Interviewer: The target is a DUF1330 domain-containing protein from Pseudomonadota: MNNPALFVAEFEISDAEGMTPYLTQIGATLEPFGGRLVSLDHNVVSLEGDTVKGGMAVIAFDDMEKAQAWYHSAAYQAIIPIRQKAARTRAYIIDGLAQ

The starting design is an 85-residue minibinder: MSESEKKIALSKKLINEAKERTLKKAKEDPESKSPKEWIGVFVYEVYKLILQNGVYGYSKDEQKAFEEELAKKAKELKEEIKKLQ

This is the structural model for those sequences.
């Protein structure tokens, strides 16, 4: 099945300087898994429910297996603590539409 | 120019572009965010531009150069934001 998968994350950056090592390393973690930035927005328009307080990122992968393998990869896992220290995050992976 | 030099030059250009985009937004709605919050917006803009341009694999020296430029532009931006408020 070639349904894309979307990694979706809400980021509320509390330490902009502390995010720098994450910024410089995340691209390299995505490349082997074909991760592609779909959206990164810091002015999310909240319509209903709890307000998104920071920004949001959406990263697409060719399928769910690729997205989960990226998230659990040694390279990405190594930089998660940097992000978590510098930002509050909620993250999840959802199925996308085919093609 | 070496691949490393090209990467650093591009990174500095993108950091400056992120600063200008953030400042433009702050001028349009200056009281919507504190200076600290605007620096957060700047970091988001840097993220977007770096990822969109496929800049990967920073060496230790490249990361240091990136951090120095980011800090320089963040300081400039913070000073400009304070003038708006």
């Amino acid at each position: 099945m070639n349904n894309p998968a979307l990694f979706v994350a809400e980021f509320e950056i509390s330490d902009a300087e502390g995010m720098t090592p994450y910024l410089t390393q995340i691209g390299a973690t995505l490349e082997p898994f074909g991760g592609r930035l779909v959206s990164l927005d810091h002015n999310v328009v909240s319509l209903e429910g709890d307000t998104v307080k920071g920004g949001m990122a959406v990263i697409a992968f060719d399928d769910m297996e690729k997205a989960q393998a990226w998230y659990h990869s040694a390279a990405y896992q190594a930089i998660i603590p940097i992000r978590q220290k510098a930002a509050r995050t909620r993250a999840y992976i959802i199925d996308g539409l085919a093609q | 120019m070496s691949e490393s030099e090209k990467k650093i030059a591009l990174s500095k250009k993108l950091i400056n572009e992120a600063k200008e985009r953030t400042l433009k937004k702050a001028k349009e709605d200056p009281e919507s965010k504190s200076p600290k919050e605007w620096i957060g917006v700047f970091v988001y803009e840097v993220y977007k531009l770096i990822l969109q341009n496929g800049v990967y694999g920073y060496s230790k020296d490249e990361q240091k150069a990136f951090e120095e430029e980011l800090a320089k532009k963040a300081k400039e931006l913070k000073e400009e934001i304070k003038k708006l408020q």

Where do they meet?

Designer: The binder's second helix lies against target F11, I13, L23, L40 and H42, a largely hydrophobic surface. The following loop and third helix cover the target's helical stretch from T20 to E31. All structures and binding effects here are computed, not measured. Each variant mutates the working design, the best binder so far.

Interviewer: Does the Y44R, K48R variant bind more tightly than the starting design?

Designer: No, predicted binding is far weaker. On the second helix, Y44 nestles among target F11, I13, L40 and H42 and hydrogen-bonds to the backbone of F11 and G55, while binder K48 rests on target L40. The variant has no reliable pose, perhaps because arginine at 44 brings charge into nonpolar surroundings.

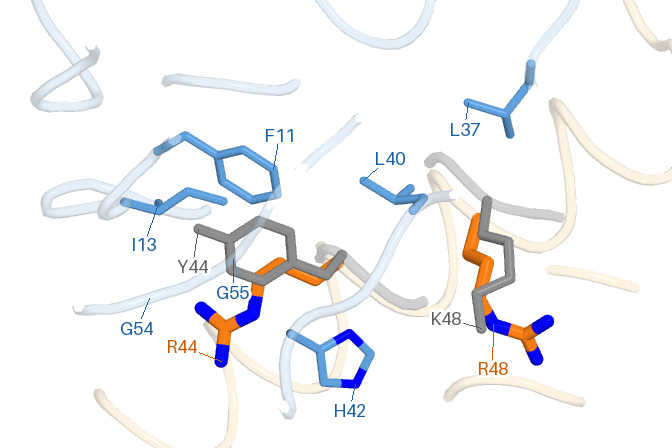
Y44R and K48R near target F11, I13, L40 and H42, with old side chains gray, new ones orange and target residues blue. In every panel, a dashed line is a polar contact in that particular model; the text counts only contacts that most of the models share.

Interviewer: Is the V41L, Y44E variant a tighter or a looser binder?

Designer: Looser, by prediction. V41, also on the second helix, originally touches target H42 alongside Y44. The variant cannot be placed with confidence, so its contacts are unknown, and this pair alone cannot apportion the loss.

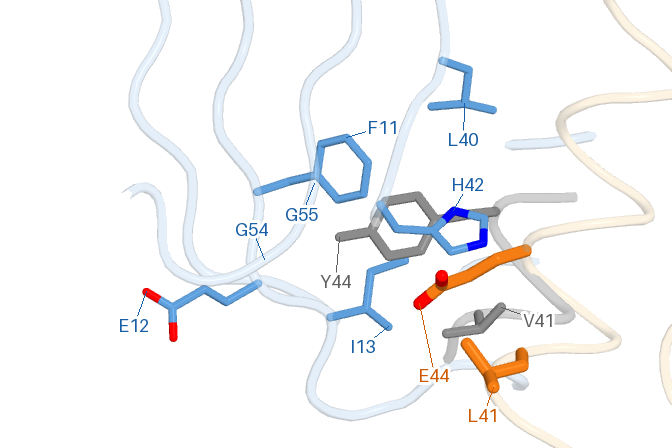
V41L and Y44E near target F11, I13 and H42.

Interviewer: Is the binder improved by Y44E alone?

Designer: It appears not; predicted binding worsens, again without a dependable pose. Glutamate thus does harm without V41L, probably because a short, charged side chain cannot replace the ring against target F11 and I13.

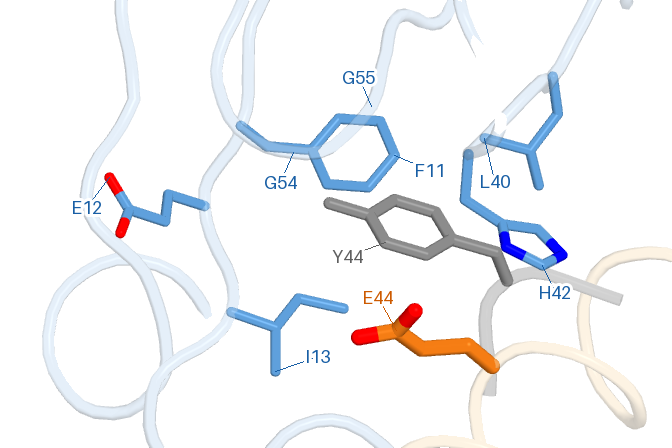
Y44E near target F11, I13, L40 and H42.

Interviewer: What do Y44L and Y56F do to complex formation?

Designer: They are predicted to leave it about the same. L44 loses the backbone hydrogen bonds but still meets target F11, I13 and H42, suggesting that hydrophobic packing matters most here. In the binder's loop, F56 keeps tyrosine's contacts with target G27, A28 and E31.

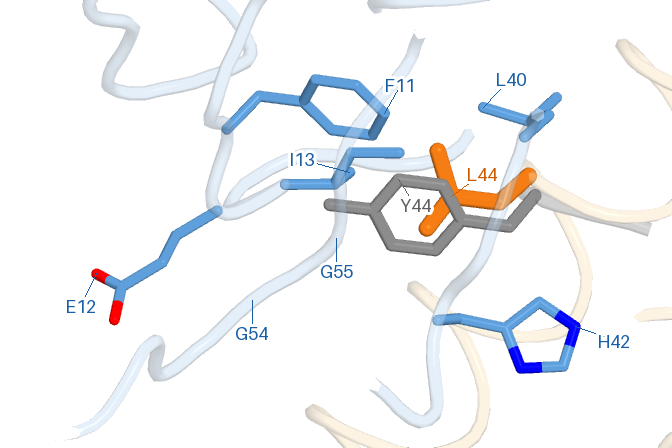
Y44L near target F11, I13 and H42.

Interviewer: Are Y56S and Y58F expected to increase affinity?

Designer: No, little change is expected. Serine keeps target G27 and A28 but loses E31, and either ring at loop position 58 rests on target T24. Binder L70 also slips off target T20. Position 56 seems not to need a large ring.

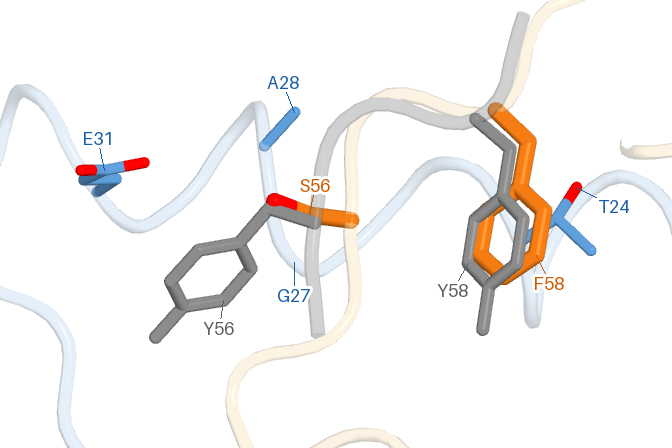
Y56S and Y58F near target T24, G27, A28 and E31.

Interviewer: Does the E45D, F66V variant bind more tightly?

Designer: No, modelled binding is essentially unchanged. The shorter D45 loses its hydrogen bond to target H42, as does binder K25. On the third helix, F66 covers target T20, L23 and T24, whereas valine only grazes T24. New contacts may compensate, including a salt bridge from binder K48 to target D41.

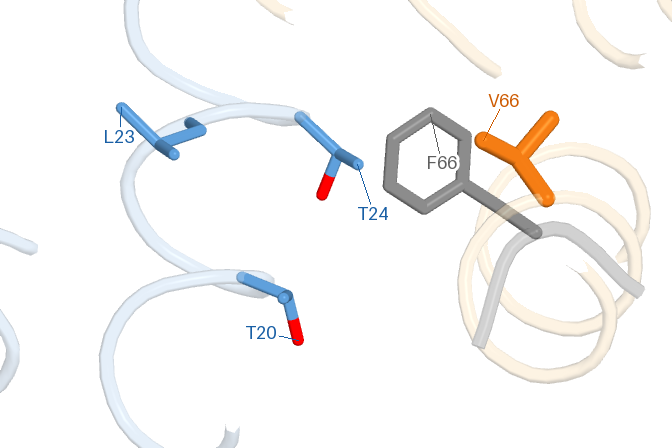
F66V near target T20, L23 and T24.

Interviewer: Is the Y56Q, E67G variant tighter or looser?

Designer: Neither; predicted affinity roughly matches the working design. Glutamine adds hydrogen bonds to target E31 and the A28 backbone, while glycine on the third helix gives up most contact with target T20. Gains and losses may cancel.

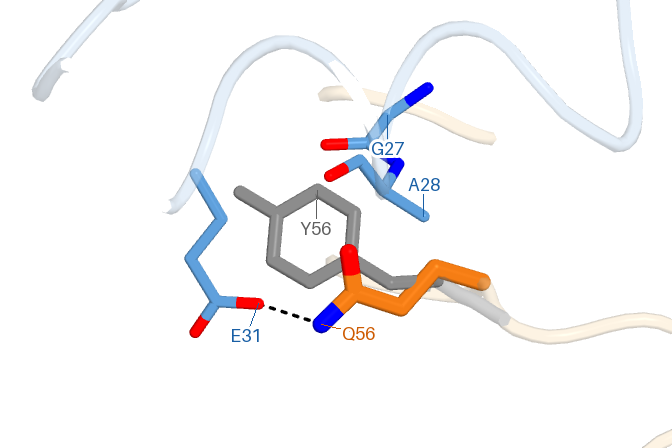
Y56Q near target G27, A28 and E31.

Interviewer: Is the binder improved by Q52M?

Designer: It appears not; the prediction hardly moves. Both side chains merely brush target L37 from the second helix, so the more hydrophobic methionine presumably has little to bury.

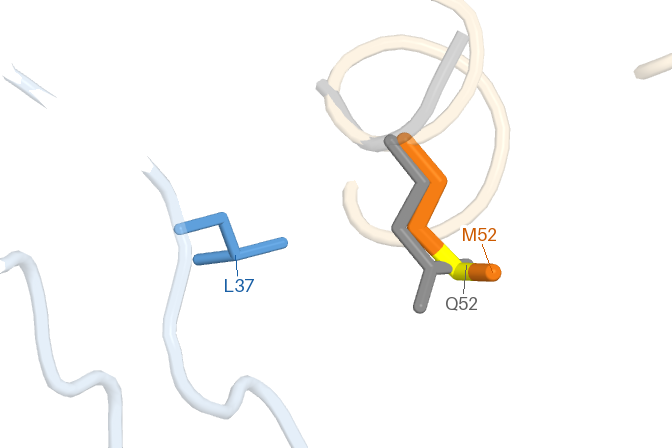
Q52M near target L37.

Interviewer: How do Y47K and K48L affect complex formation?

Designer: It is predicted to be strongly disfavoured, with no trustworthy pose. Y47, on the second helix, originally sits among target M19, Y22, L23 and L40, where lysine's charge would plausibly be costly. Replacing K48, beside target L40, may also contribute.

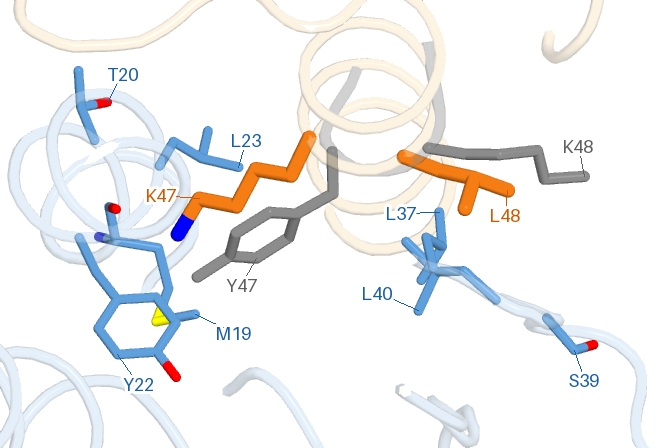
Y47K and K48L laid onto the earlier design's pose, near target M19, Y22, L23 and L40.

Interviewer: Should Y44R with F66Y increase affinity?

Designer: No, a large decrease is expected. Both original rings pack against the target, and no convincing pose shows what their replacements do. Every variant with a charge at 44 fares worse, which casts suspicion on arginine without clearing F66Y.

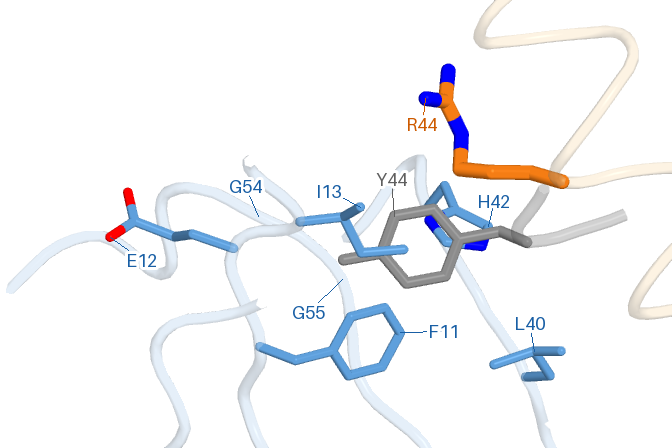
Y44R near target F11, I13, L40 and H42.

Interviewer: Does the V43L, L70Y variant bind more tightly?

Designer: No, computed binding is about the same. On the second helix, L43 extends from target A16 to I13 and M19. On the third, Y70 adds target E17 to T20, while binder E67 leaves T20. Broader contact brings no evident benefit here.

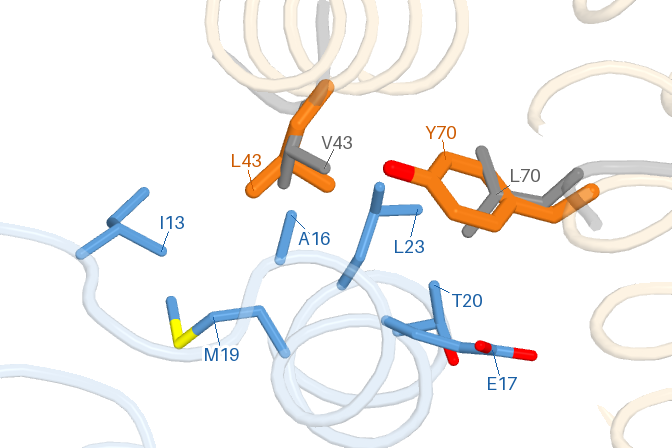
V43L and L70Y near target I13, A16, E17, M19 and T20.

Interviewer: Is the Y56S, L70F variant tighter or looser?

Designer: Much tighter, by prediction, and it becomes the working design. Where leucine meets only target T20, F70 also covers A16 and E17. S56 stays against target G27 and A28 and hydrogen-bonds to E31. Since Y56S brings no gain alongside Y58F, phenylalanine lying along the target helix is a tempting explanation, but neither mutation is tested alone.

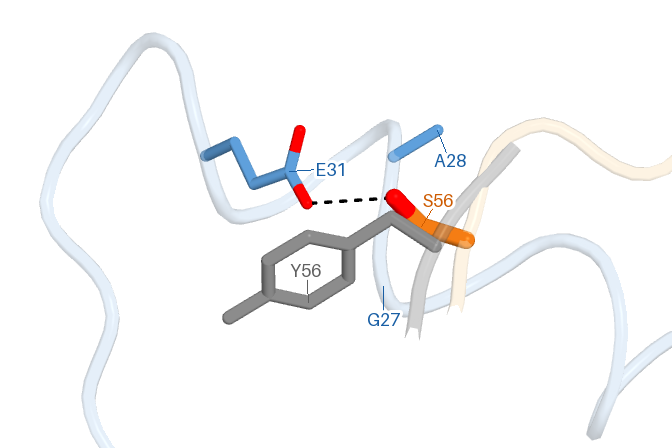
Y56S near target G27, A28 and E31.

Interviewer: Is this binder improved by F66Q?

Designer: It appears not; predicted binding worsens sharply. Glutamine keeps target T24 but loses T20, and binder V46, Y47 and Q63 each lose a contact too. The ring may brace the surrounding interface. Valine's earlier tolerance, in a different background, hints that polarity is part of the problem.

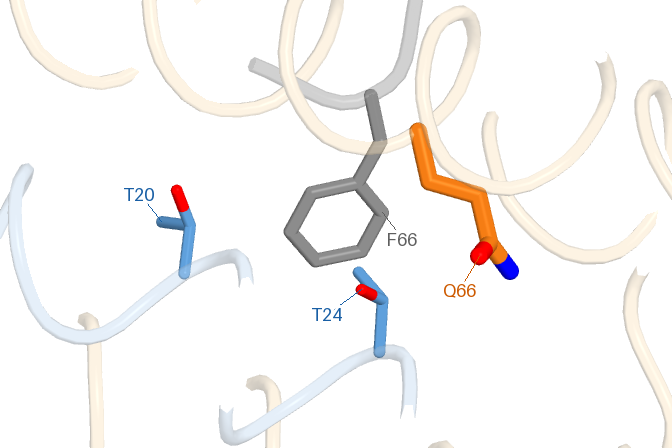
F66Q near target T20 and T24.

Interviewer: What do G40S and G54Q do to complex formation?

Designer: It is predicted to be favoured, and both join the working design. Position 40, on the second helix, only skims target I13 before and after, and loop position 54 makes no lasting contact. Binder Y44 gains contact with the target's G54, but the contacts do not clearly explain the improvement.

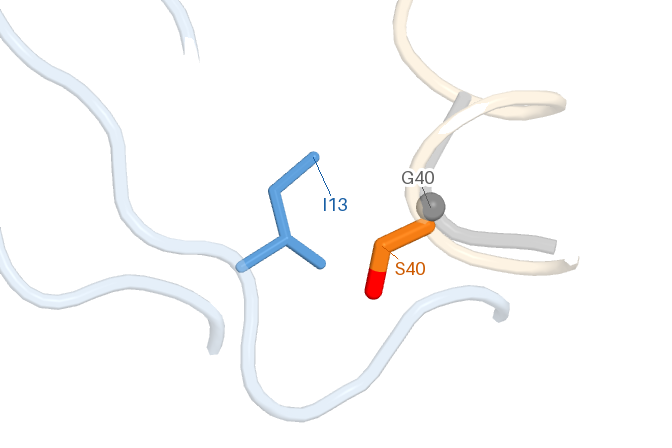
G40S near target I13.

Interviewer: Are V41Q and Y58T expected to increase affinity?

Designer: No, a large decrease is expected. Q41 still touches target H42, but threonine lacks the ring's reach to target T24. Binder K25 also leaves target H42, and binder K48 loses polar links to target L40 and D41. Either mutation could be responsible.

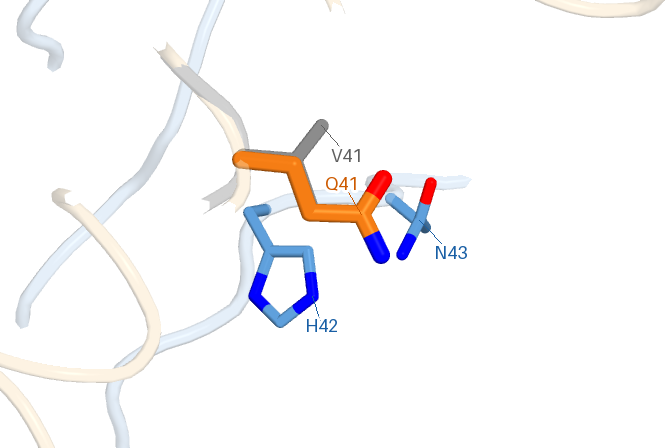
V41Q near target H42 and N43.

Interviewer: Does the L51Y variant bind more tightly?

Designer: No, predicted binding is essentially unchanged. Tyrosine keeps this second-helix position against target L37 and adds a hydrogen bond to its backbone. Packing elsewhere is both gained and lost, possibly offsetting that bond.

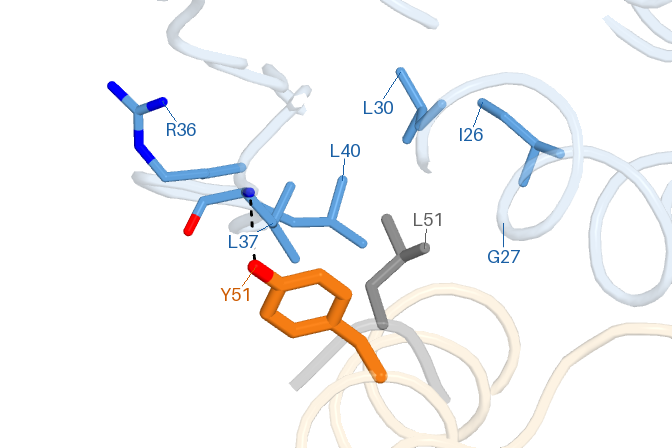
L51Y near target L30, L37 and L40.

Interviewer: Is the I50S, A71Q variant tighter or looser?

Designer: Looser, as modelled. On the third helix, Q71 turns a faint contact with target E17 into a hydrogen bond. On the second, S50 loses isoleucine's light touch on target L23, and binder F66 also leaves L23. Lost hydrophobic support may outweigh the new bond.

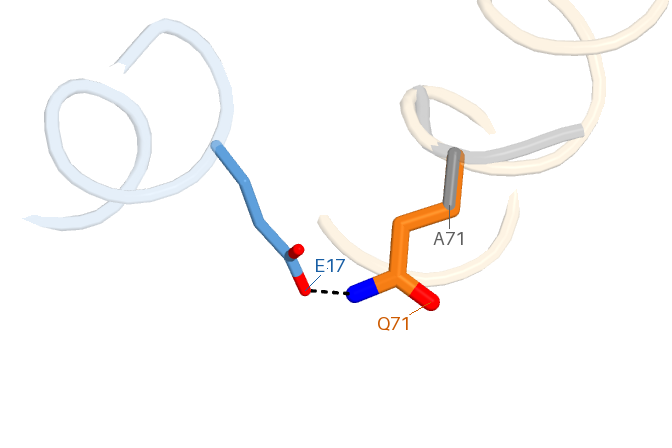
A71Q near target E17.

Interviewer: Is the binder improved by L51F?

Designer: It appears not; computed binding worsens. Phenylalanine reaches target L30 as well as L37, but binder Y44 loses target G54 and binder K48 loses its salt bridge to target D41. Since tyrosine is tolerated, a ring may carry a cost that its hydroxyl repays.

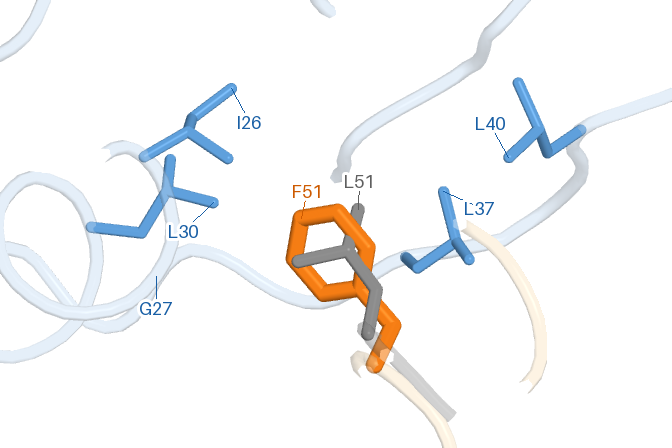
L51F near target L30, L37 and L40.

Interviewer: How does Y47L affect complex formation?

Designer: It is predicted to be favoured, and Y47L joins the working design. Leucine keeps target L23 and L40 and trades Y22 and I26 for F11. Binder V43 gains target L23, and binder S56 gains target A28. A compact hydrophobic side chain may let the helix seat better.

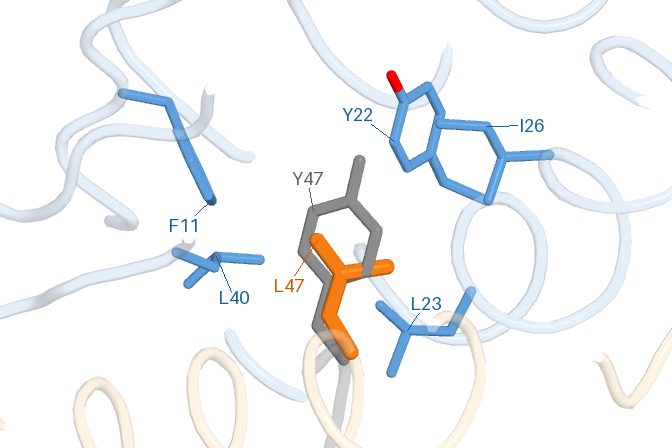
Y47L near target F11, Y22, L23, I26 and L40.

Interviewer: Which design ranks best overall?

Designer: The one carrying G40S, Y47L, G54Q, Y56S and L70F, which has a confidently modelled interface and far better predicted binding than the start: MSESEKKIALSKKLINEAKERTLKKAKEDPESKSPKEWISVFVYEVLKLILQNQVSGYSKDEQKAFEEEFAKKAKELKEEIKKLQ

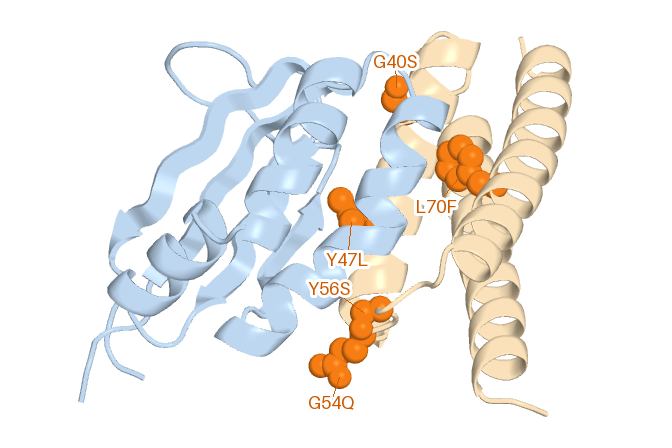
The final complex, with the target pale blue, the binder pale orange and side chains that differ from the start as orange spheres.

Interviewer: What does this target want from a binder?

Designer: The predictions favour a hydrophobic face on the second helix against target F11, I13, L23 and L40. Binder position 44 suits tyrosine, which also bonds to the target backbone, though leucine appears tolerated. Leucine beats tyrosine at 47, and either beats phenylalanine at 51.

Along the target's helical stretch, they favour phenylalanine at binder positions 66 and 70, the latter paired with a small, polar S56 facing target E31. A ring at binder position 58 maintains contact with target T24. Binder S40 and Q54 help as a pair, with S40 bonding to the backbone of target I13 in the final model.

They argue against charge at 44 and glutamine at 66 and, less certainly because the mutations come in pairs, against lysine at 47, serine at 50 and V41Q with Y58T. An extra hydrogen bond is no guarantee of better predicted binding, especially when existing packing is lost.